Student: The target is a bacterial thioesterase: MTKPTTLPDIADYPARVTVPLRYNDTDRQGHVNNAVFVTLLETGRVRLLYSGDKGLSPPGTQFVIANLNLDYVAELDWRYPTEVGSGIAKIGTSSIQFSQMIVQEGKVAGRAETVIVLMDDKTRKATPIPDETRALLRQFALPGMVE

The starting binder is: SEVKLRIVITLDKEKGVSVRVEGEPSSEKERRKVKEVLAAVLSAARRDNDPDLAEAAEKALKKLLS

Modelled complex:
């Protein structure tokens, strides 16, 4: 199957969360501070990673950002909620590559490619994603996900 | 209307963590966007006790402001 020439719709993302904004998130010009994009993307990933009763990182490990490619497309308006879509494009040995989208009022506000790595807290080195965690992650795969 | 600026975090086994901005911010508005995003990355790295990422984000901020 050839890859589509258009980007996915928010509805095509297996994990979606609605996040309200606050007036305090605005800058001096009345526009939402662009740092909020990073926070929204994180919220989308965290909601996916903790979709059950337990987090997906084993004790003594944590996920850390290894890559973030953020495309700012449009400004956000604090008066309307945002929707963050998240899906997994790749699961490596120790890494997870997400494709994420921020939408507000039917408009794309941002897109991101985000890679996180499972790190052992003591050694500060990448550690393999356990099979149990990998199985749960597959539930959020985008079409064409690679391992 | 499409913004082509990207914040790229690279974890390299030999060089460690780096943070860079792809593209050239050409306006004060674009520079402010990049600064705000980098500041958020720095804040998150400090919250998570990731000193290598925090240092890398701080270096990227200094480079942007020079």
């Amino acid at each position: 199957m050839t890859k589509p020439t258009t980007l996915p719709d928010i509805a095509d993302y297996p994990a979606r969360v609605t996040v309200p904004l606050r007036y305090n998130d605005t800058d001096r010009q009345g526009h939402v501070n662009n740092a909020v994009f990073v926070t929204l993307l994180e919220t989308g990933r965290v909601r996916l990673l903790y979709s059950g009763d337990k987090g997906l990182s084993p004790p003594g490990t944590q996920f850390v950002i290894a890559n973030l490619n953020l495309d700012y497309v449009a400004e956000l308006d604090w008066r309307y909620p945002t929707e963050v879509g998240s899906g997994i494009a790749k699961i490596g040995t120790s890494s997870i590559q997400f494709s994420q989208m921020i939408v507000q009022e039917g408009k794309v506000a941002g897109r991101a490619e985000t890679v996180i790595v499972l790190m052992d807290d003591k050694t500060r080195k990448a550690t393999p994603i356990p099979d149990e965690t990998r199985a749960l992650l597959r539930q959020f795969a985008l079409p064409g996900m690679v391992e | 209307s499409e913004v082509k600026l990207r914040i790229v975090i690279t974890l390299d086994k030999e060089k460690g963590v780096s943070v860079r901005v792809e593209g050239e911010p050409s306006s004060e508005k674009e520079r402010r966007k990049v600064k705000e995003v980098l500041a958020a990355v720095l804040s998150a790295a400090r919250r998570d006790n990731d000193p290598d990422l925090a240092e890398a984000a701080e270096k990227a901020l200094k480079k942007l402001l020079s």

Tutor: All structures and outcomes here are computed, not measured, so rankings reflect only predicted binding.

Student: What does E36→R do in the binder's helix?

Tutor: It ranks lower. E36 rests against the target's N33 and N34 and hydrogen-bonds to N34. It also lies near the target's negative D27, so arginine might seem attractive, yet the candidate has no reliable docking position. The fit against the asparagines may matter more than that repulsion.

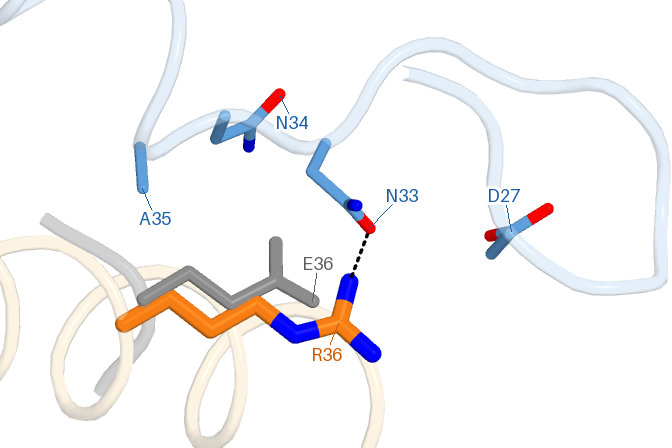
E36→R near target D27, N33 and N34; close-ups show old side chains in gray, new ones in orange and target residues in blue. Only one of the repeated predictions is pictured each time, with dashes for its possible hydrogen bonds; the text follows the consensus of the predictions, so the two can differ.

Student: And R6→N + E36→R?

Tutor: This also ranks below the starting baseline, with its placement uncertain. Neutral asparagine cannot keep the salt bridge from binder strand residue R6 to the target's D71. But E36→R alone already unsettles the complex, so the cost of R6→N is unknown.

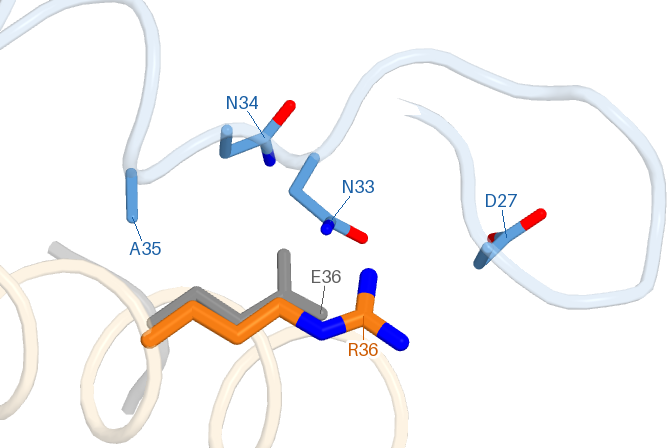
E36→R beside target D27, N33, N34 and A35.

Student: What about L5→R + L11→R, both in the binder's strand?

Tutor: The pair ranks higher and becomes the baseline. L5 only grazes the target, whereas R5 lies against its Y72 and makes a backbone hydrogen bond there. R11 keeps the leucine's contact with target A66 and adds hydrogen bonds to the backbone of I65 and A66. Elsewhere, binder K33 gains a salt bridge to target E75, and E36 loses a hydrogen bond to N34. Better strand pairing may explain the gain, though neither replacement can be credited alone.

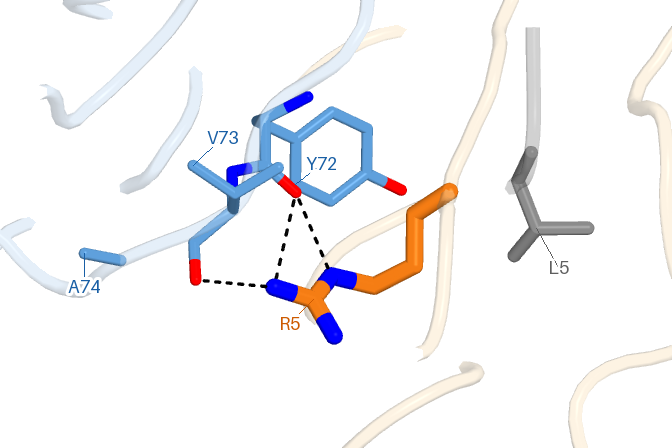
L5→R beside target Y72, V73 and A74.

Student: How does R32→T fare?

Tutor: It ranks about level, and the baseline stays. In the binder's helix, R32 merely brushes the target's H31, and threonine makes no lasting contact, so there is probably little to lose.

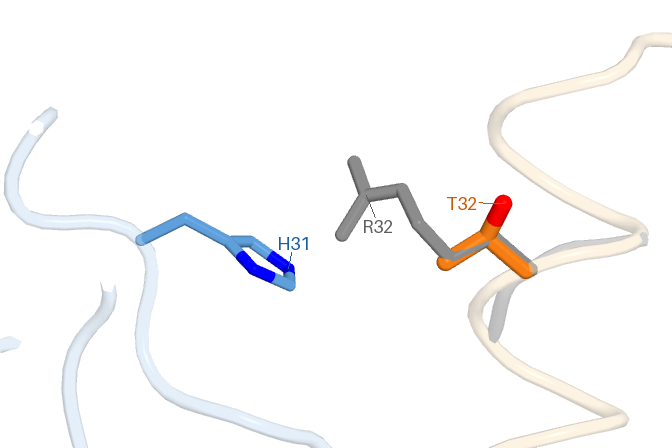
R32→T near target H31.

Student: What happens with A40→M in that helix?

Tutor: The candidate ranks lower. A40 sits against the target's A35 and V38, while the methionine version cannot be placed with confidence. The helix probably approaches too closely here to fit a long side chain.

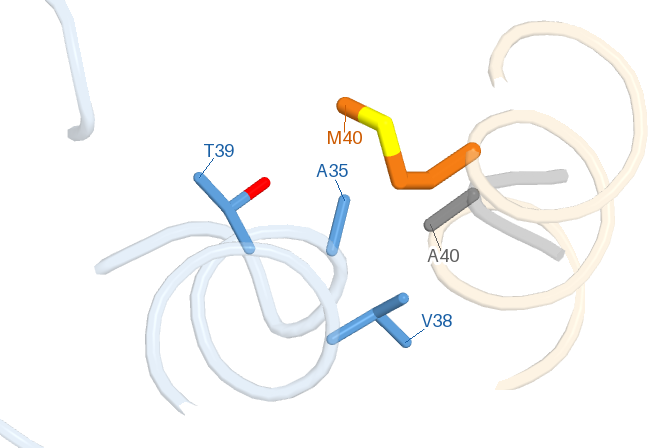
A40→M facing target A35, V38 and T39.

Student: And I9→S in the strand?

Tutor: That ranks lower too. I9 contacts the target's I65 and L68, and its backbone hydrogen-bonds to N67 and L68. With serine, no dependable binding arrangement emerges. A small polar side chain presumably covers those hydrophobic residues poorly.

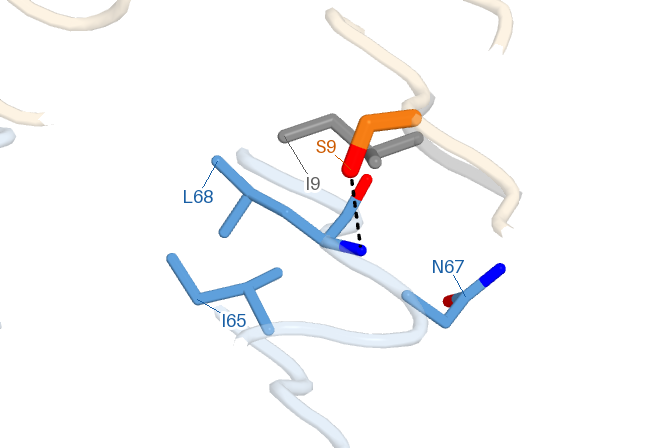
I9→S beside target I65, N67 and L68.

Student: What does E36→S give?

Tutor: A lower rank, and an uncertain docking position. Serine removes the negative charge, but it is probably too short to reproduce glutamate's contacts with the target's N33 and N34, including the hydrogen bond to the N34 backbone.

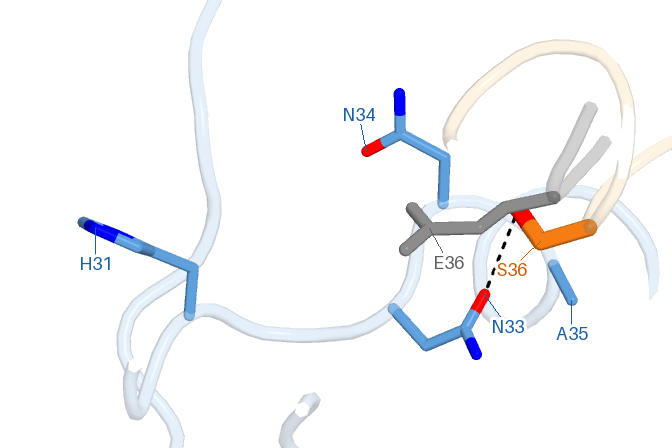
E36→S near target H31, N33, N34 and A35.

Student: How about its neighbor, V37→M?

Tutor: This ranks far higher and is the new baseline. Methionine touches the same target residues as valine, N34 and Y72, while binder I9 loses its hydrogen bond to N67. The contacts alone don't explain so large a gain. Perhaps the longer, flexible side chain fills the space better, and methionine generally suits helices better than valine.

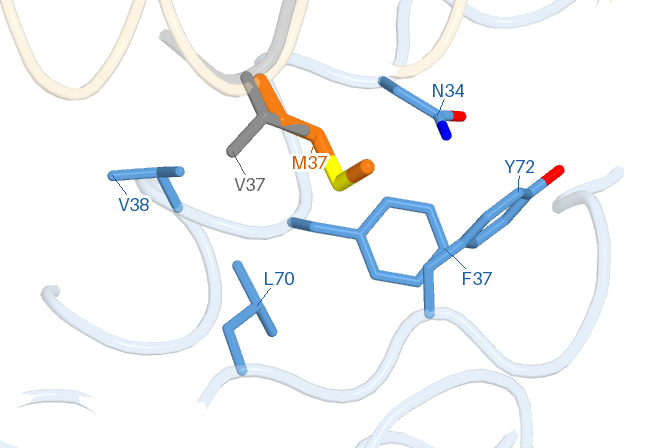
V37→M among target N34, F37, V38, L70 and Y72.

Student: What comes of I7→L + I9→M in the strand?

Tutor: The candidate ranks far lower. Both positions keep their backbone bonds, to target L70 and L68 respectively. L7 adds packing against L70, and M9 shifts its packing from L68 to I65, A66 and N67. Binder R32 gains a salt bridge with target D27, but M37 loses touch with Y72. The strand may prefer isoleucine's branched shape, though the two effects cannot be separated.

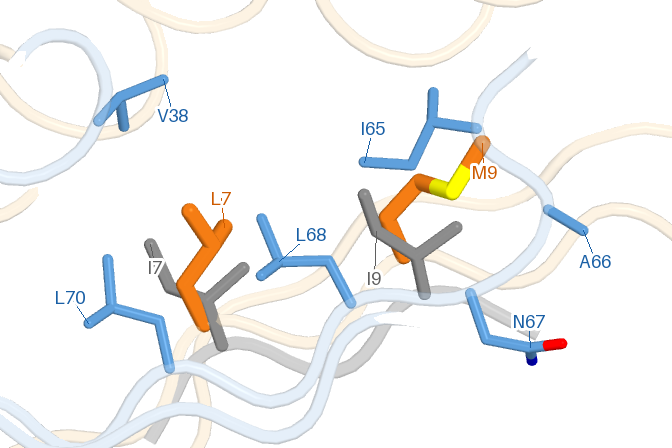
I7→L + I9→M with target V38, I65, A66, N67, L68 and L70.

Student: What about E36→S now that the baseline has M37?

Tutor: It again ranks lower. This time the binder settles into place, with serine hydrogen-bonding to target N33 and touching A35, but its contacts with N34 are gone. Binder I7 gains packing on target L70 and K33 a hydrogen bond to Y72, apparently without making up the loss.

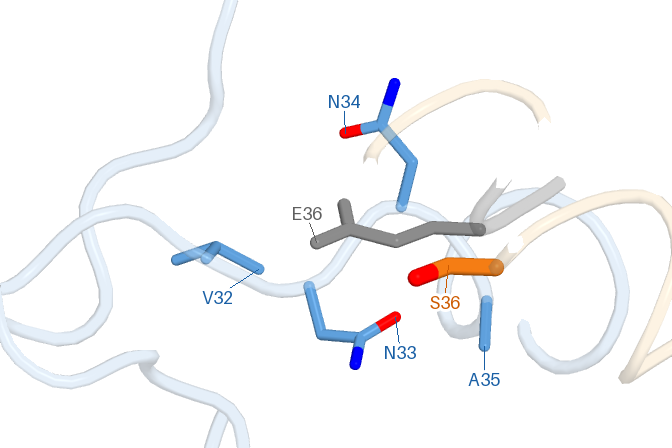
E36→S beside target V32, N33, N34 and A35.

Student: And E36→Q + D50→F?

Tutor: Together they rank far lower. Glutamine preserves glutamate's contacts with target N33 and N34. In a binder loop, D50 hardly reaches the target, whereas phenylalanine lies against its Q62, V64 and R124. These contacts don't account for the drop. Each replacement removes a negative charge, and either or both could be responsible.

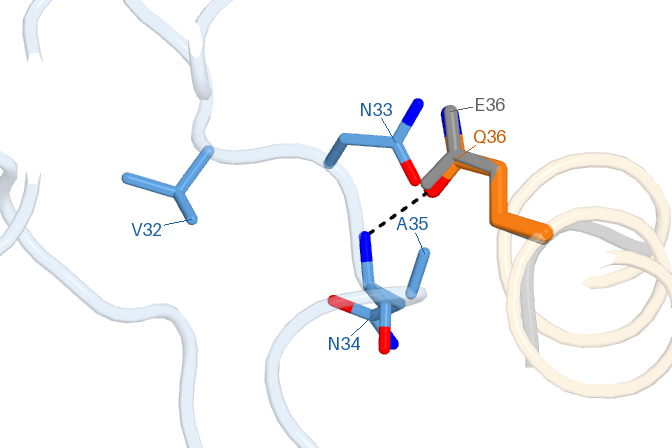
E36→Q beside target V32, N33, N34 and A35.

Student: What does E2→D do, in the binder's opening loop?

Tutor: It ranks higher and is carried forward. Aspartate keeps the charge on a shorter side chain. Both residues only skim the target's V73, so the contacts leave the gain unexplained.

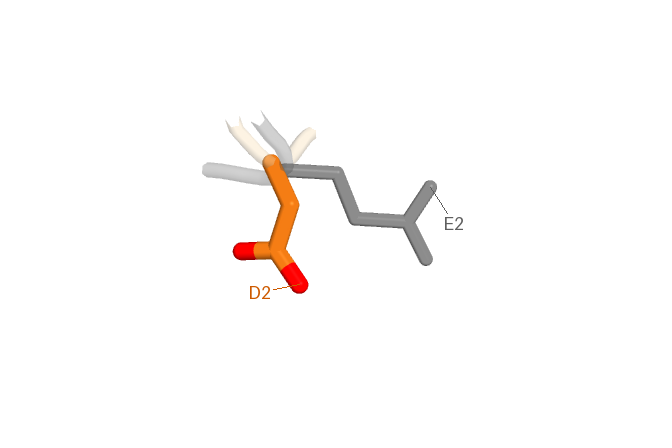
E2→D, with no target residue close enough to be drawn.

Student: How does D2→S + R11→G compare?

Tutor: It ranks far lower, with no trustworthy placement. D2 has little contact to lose, but R11 hydrogen-bonds to the target's backbone at I65 and A66 and packs against A66. Glycine removes the side chain and may loosen the strand, making it the likelier cause, although it is not tried alone.

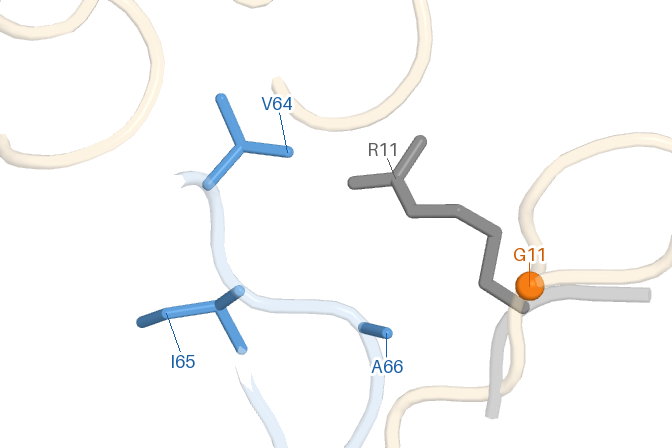
R11→G beside target V64, I65 and A66.

Student: What about V8→T?

Tutor: The rank is lower. V8, in the binder's strand, has only glancing contact with target L68 and N69. The similarly shaped threonine adds a hydrogen bond to N69, and binder R5 gains packing against Y72. Neither explains the decline, though an exposed hydrogen bond may gain little over one to water.

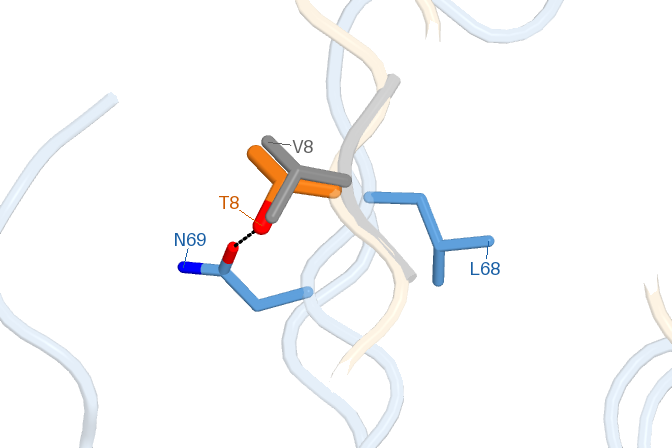
V8→T near target L68 and N69.

Student: And I9→D + T10→K?

Tutor: This candidate ranks far lower and finds no convincing position on the target. Aspartate puts a charge where I9 meets the target's hydrophobic I65 and L68, which is probably costly given the serine result. T10 scarcely contacts target A66 and N67, but lysine's share of the drop is unknown.

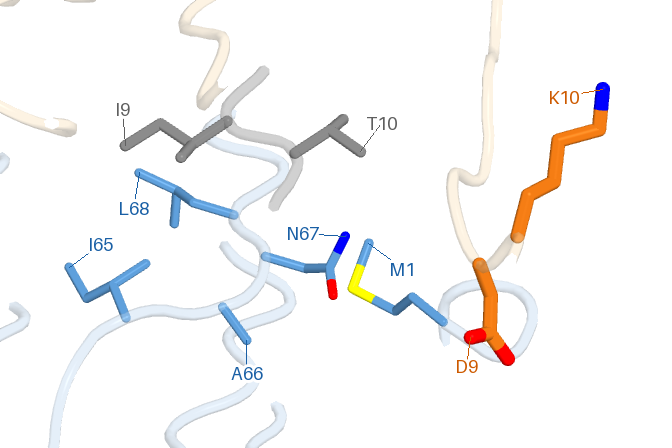
I9→D + T10→K laid onto the earlier design's pose, near target I65, A66, N67 and L68.

Student: What happens with R47→Q in the helix?

Tutor: It ranks far lower. R47 forms a salt bridge with the target's E42, while neutral glutamine holds no steady contact. Other contacts shift too: binder K33 pairs with target E75 and I9 bonds to N67, but K4 leaves V73, K33 leaves V32 and M37 leaves Y72. The salt bridge seems to anchor the helix.

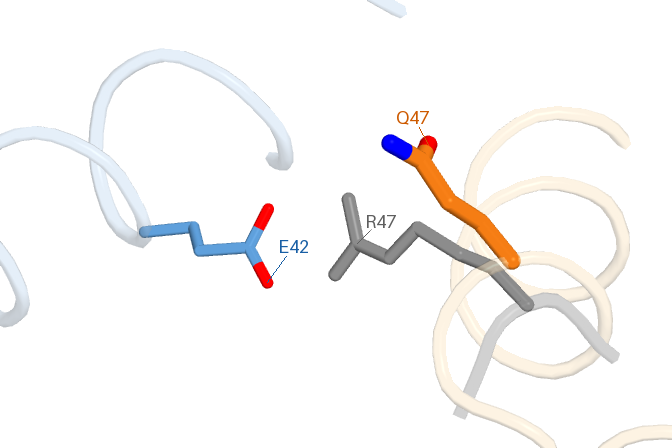
R47→Q opposite target E42.

Student: What does R5→Y do in the strand?

Tutor: It ranks higher and becomes the baseline. In the preceding baseline, R5 holds the target's Y72 only through the backbone. Tyrosine keeps that bond and packs against Y72 as well, plausibly because its ring offers a broad surface. Binder M37 also reaches target F37, and K33 trades a hydrogen bond to V32 for a salt bridge with E75.

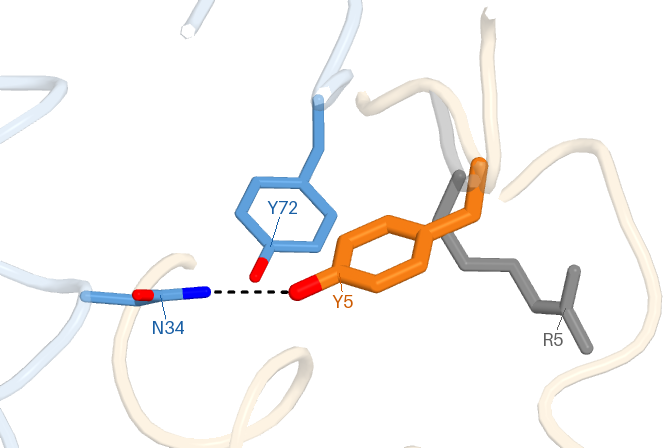
R5→Y beside target N34 and Y72.

Student: Which design is best overall?

Tutor: That one. It carries E2→D + L5→Y + L11→R + V37→M and ranks far higher than the start, with a confidently predicted interface in which D2 also forms a salt bridge to target R111.

Its sequence is: SDVKYRIVITRDKEKGVSVRVEGEPSSEKERRKVKEMLAAVLSAARRDNDPDLAEAAEKALKKLLS

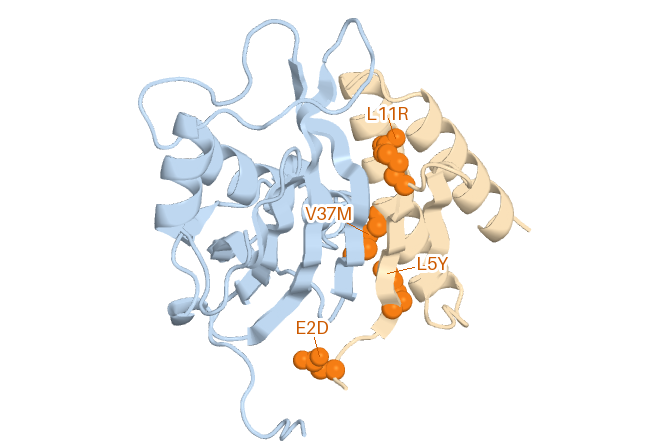
The final complex, with the target pale blue, the binder pale orange and side chains that differ from the start as orange spheres.

Student: So what does this target want from a binder?

Tutor: The predictions favor a strand that pairs with the target's backbone at A66, L68, L70 and Y72. On that strand they favor an aromatic residue at binder position 5, hydrophobic isoleucines at 7 and 9, and valine over threonine at 8. R6 pairs with target D71 and R11 reaches the I65 backbone, though neither is tested alone. In the opening loop, aspartate is preferred to glutamate at 2.

On the binder's helix, they favor glutamate at 36 against target N33 and N34, methionine at 37 against N34, F37 and Y72, small alanine at 40, and positive arginine at 47 opposite E42. K33 adds a salt bridge to target E75, while position 32 tolerates threonine.

They disfavor small polar residues at 9, arginine or serine at 36, bulk at 40 and losing the charge at 47. Extra contacts alone are a poor guide, since several candidates gain them and still rank lower.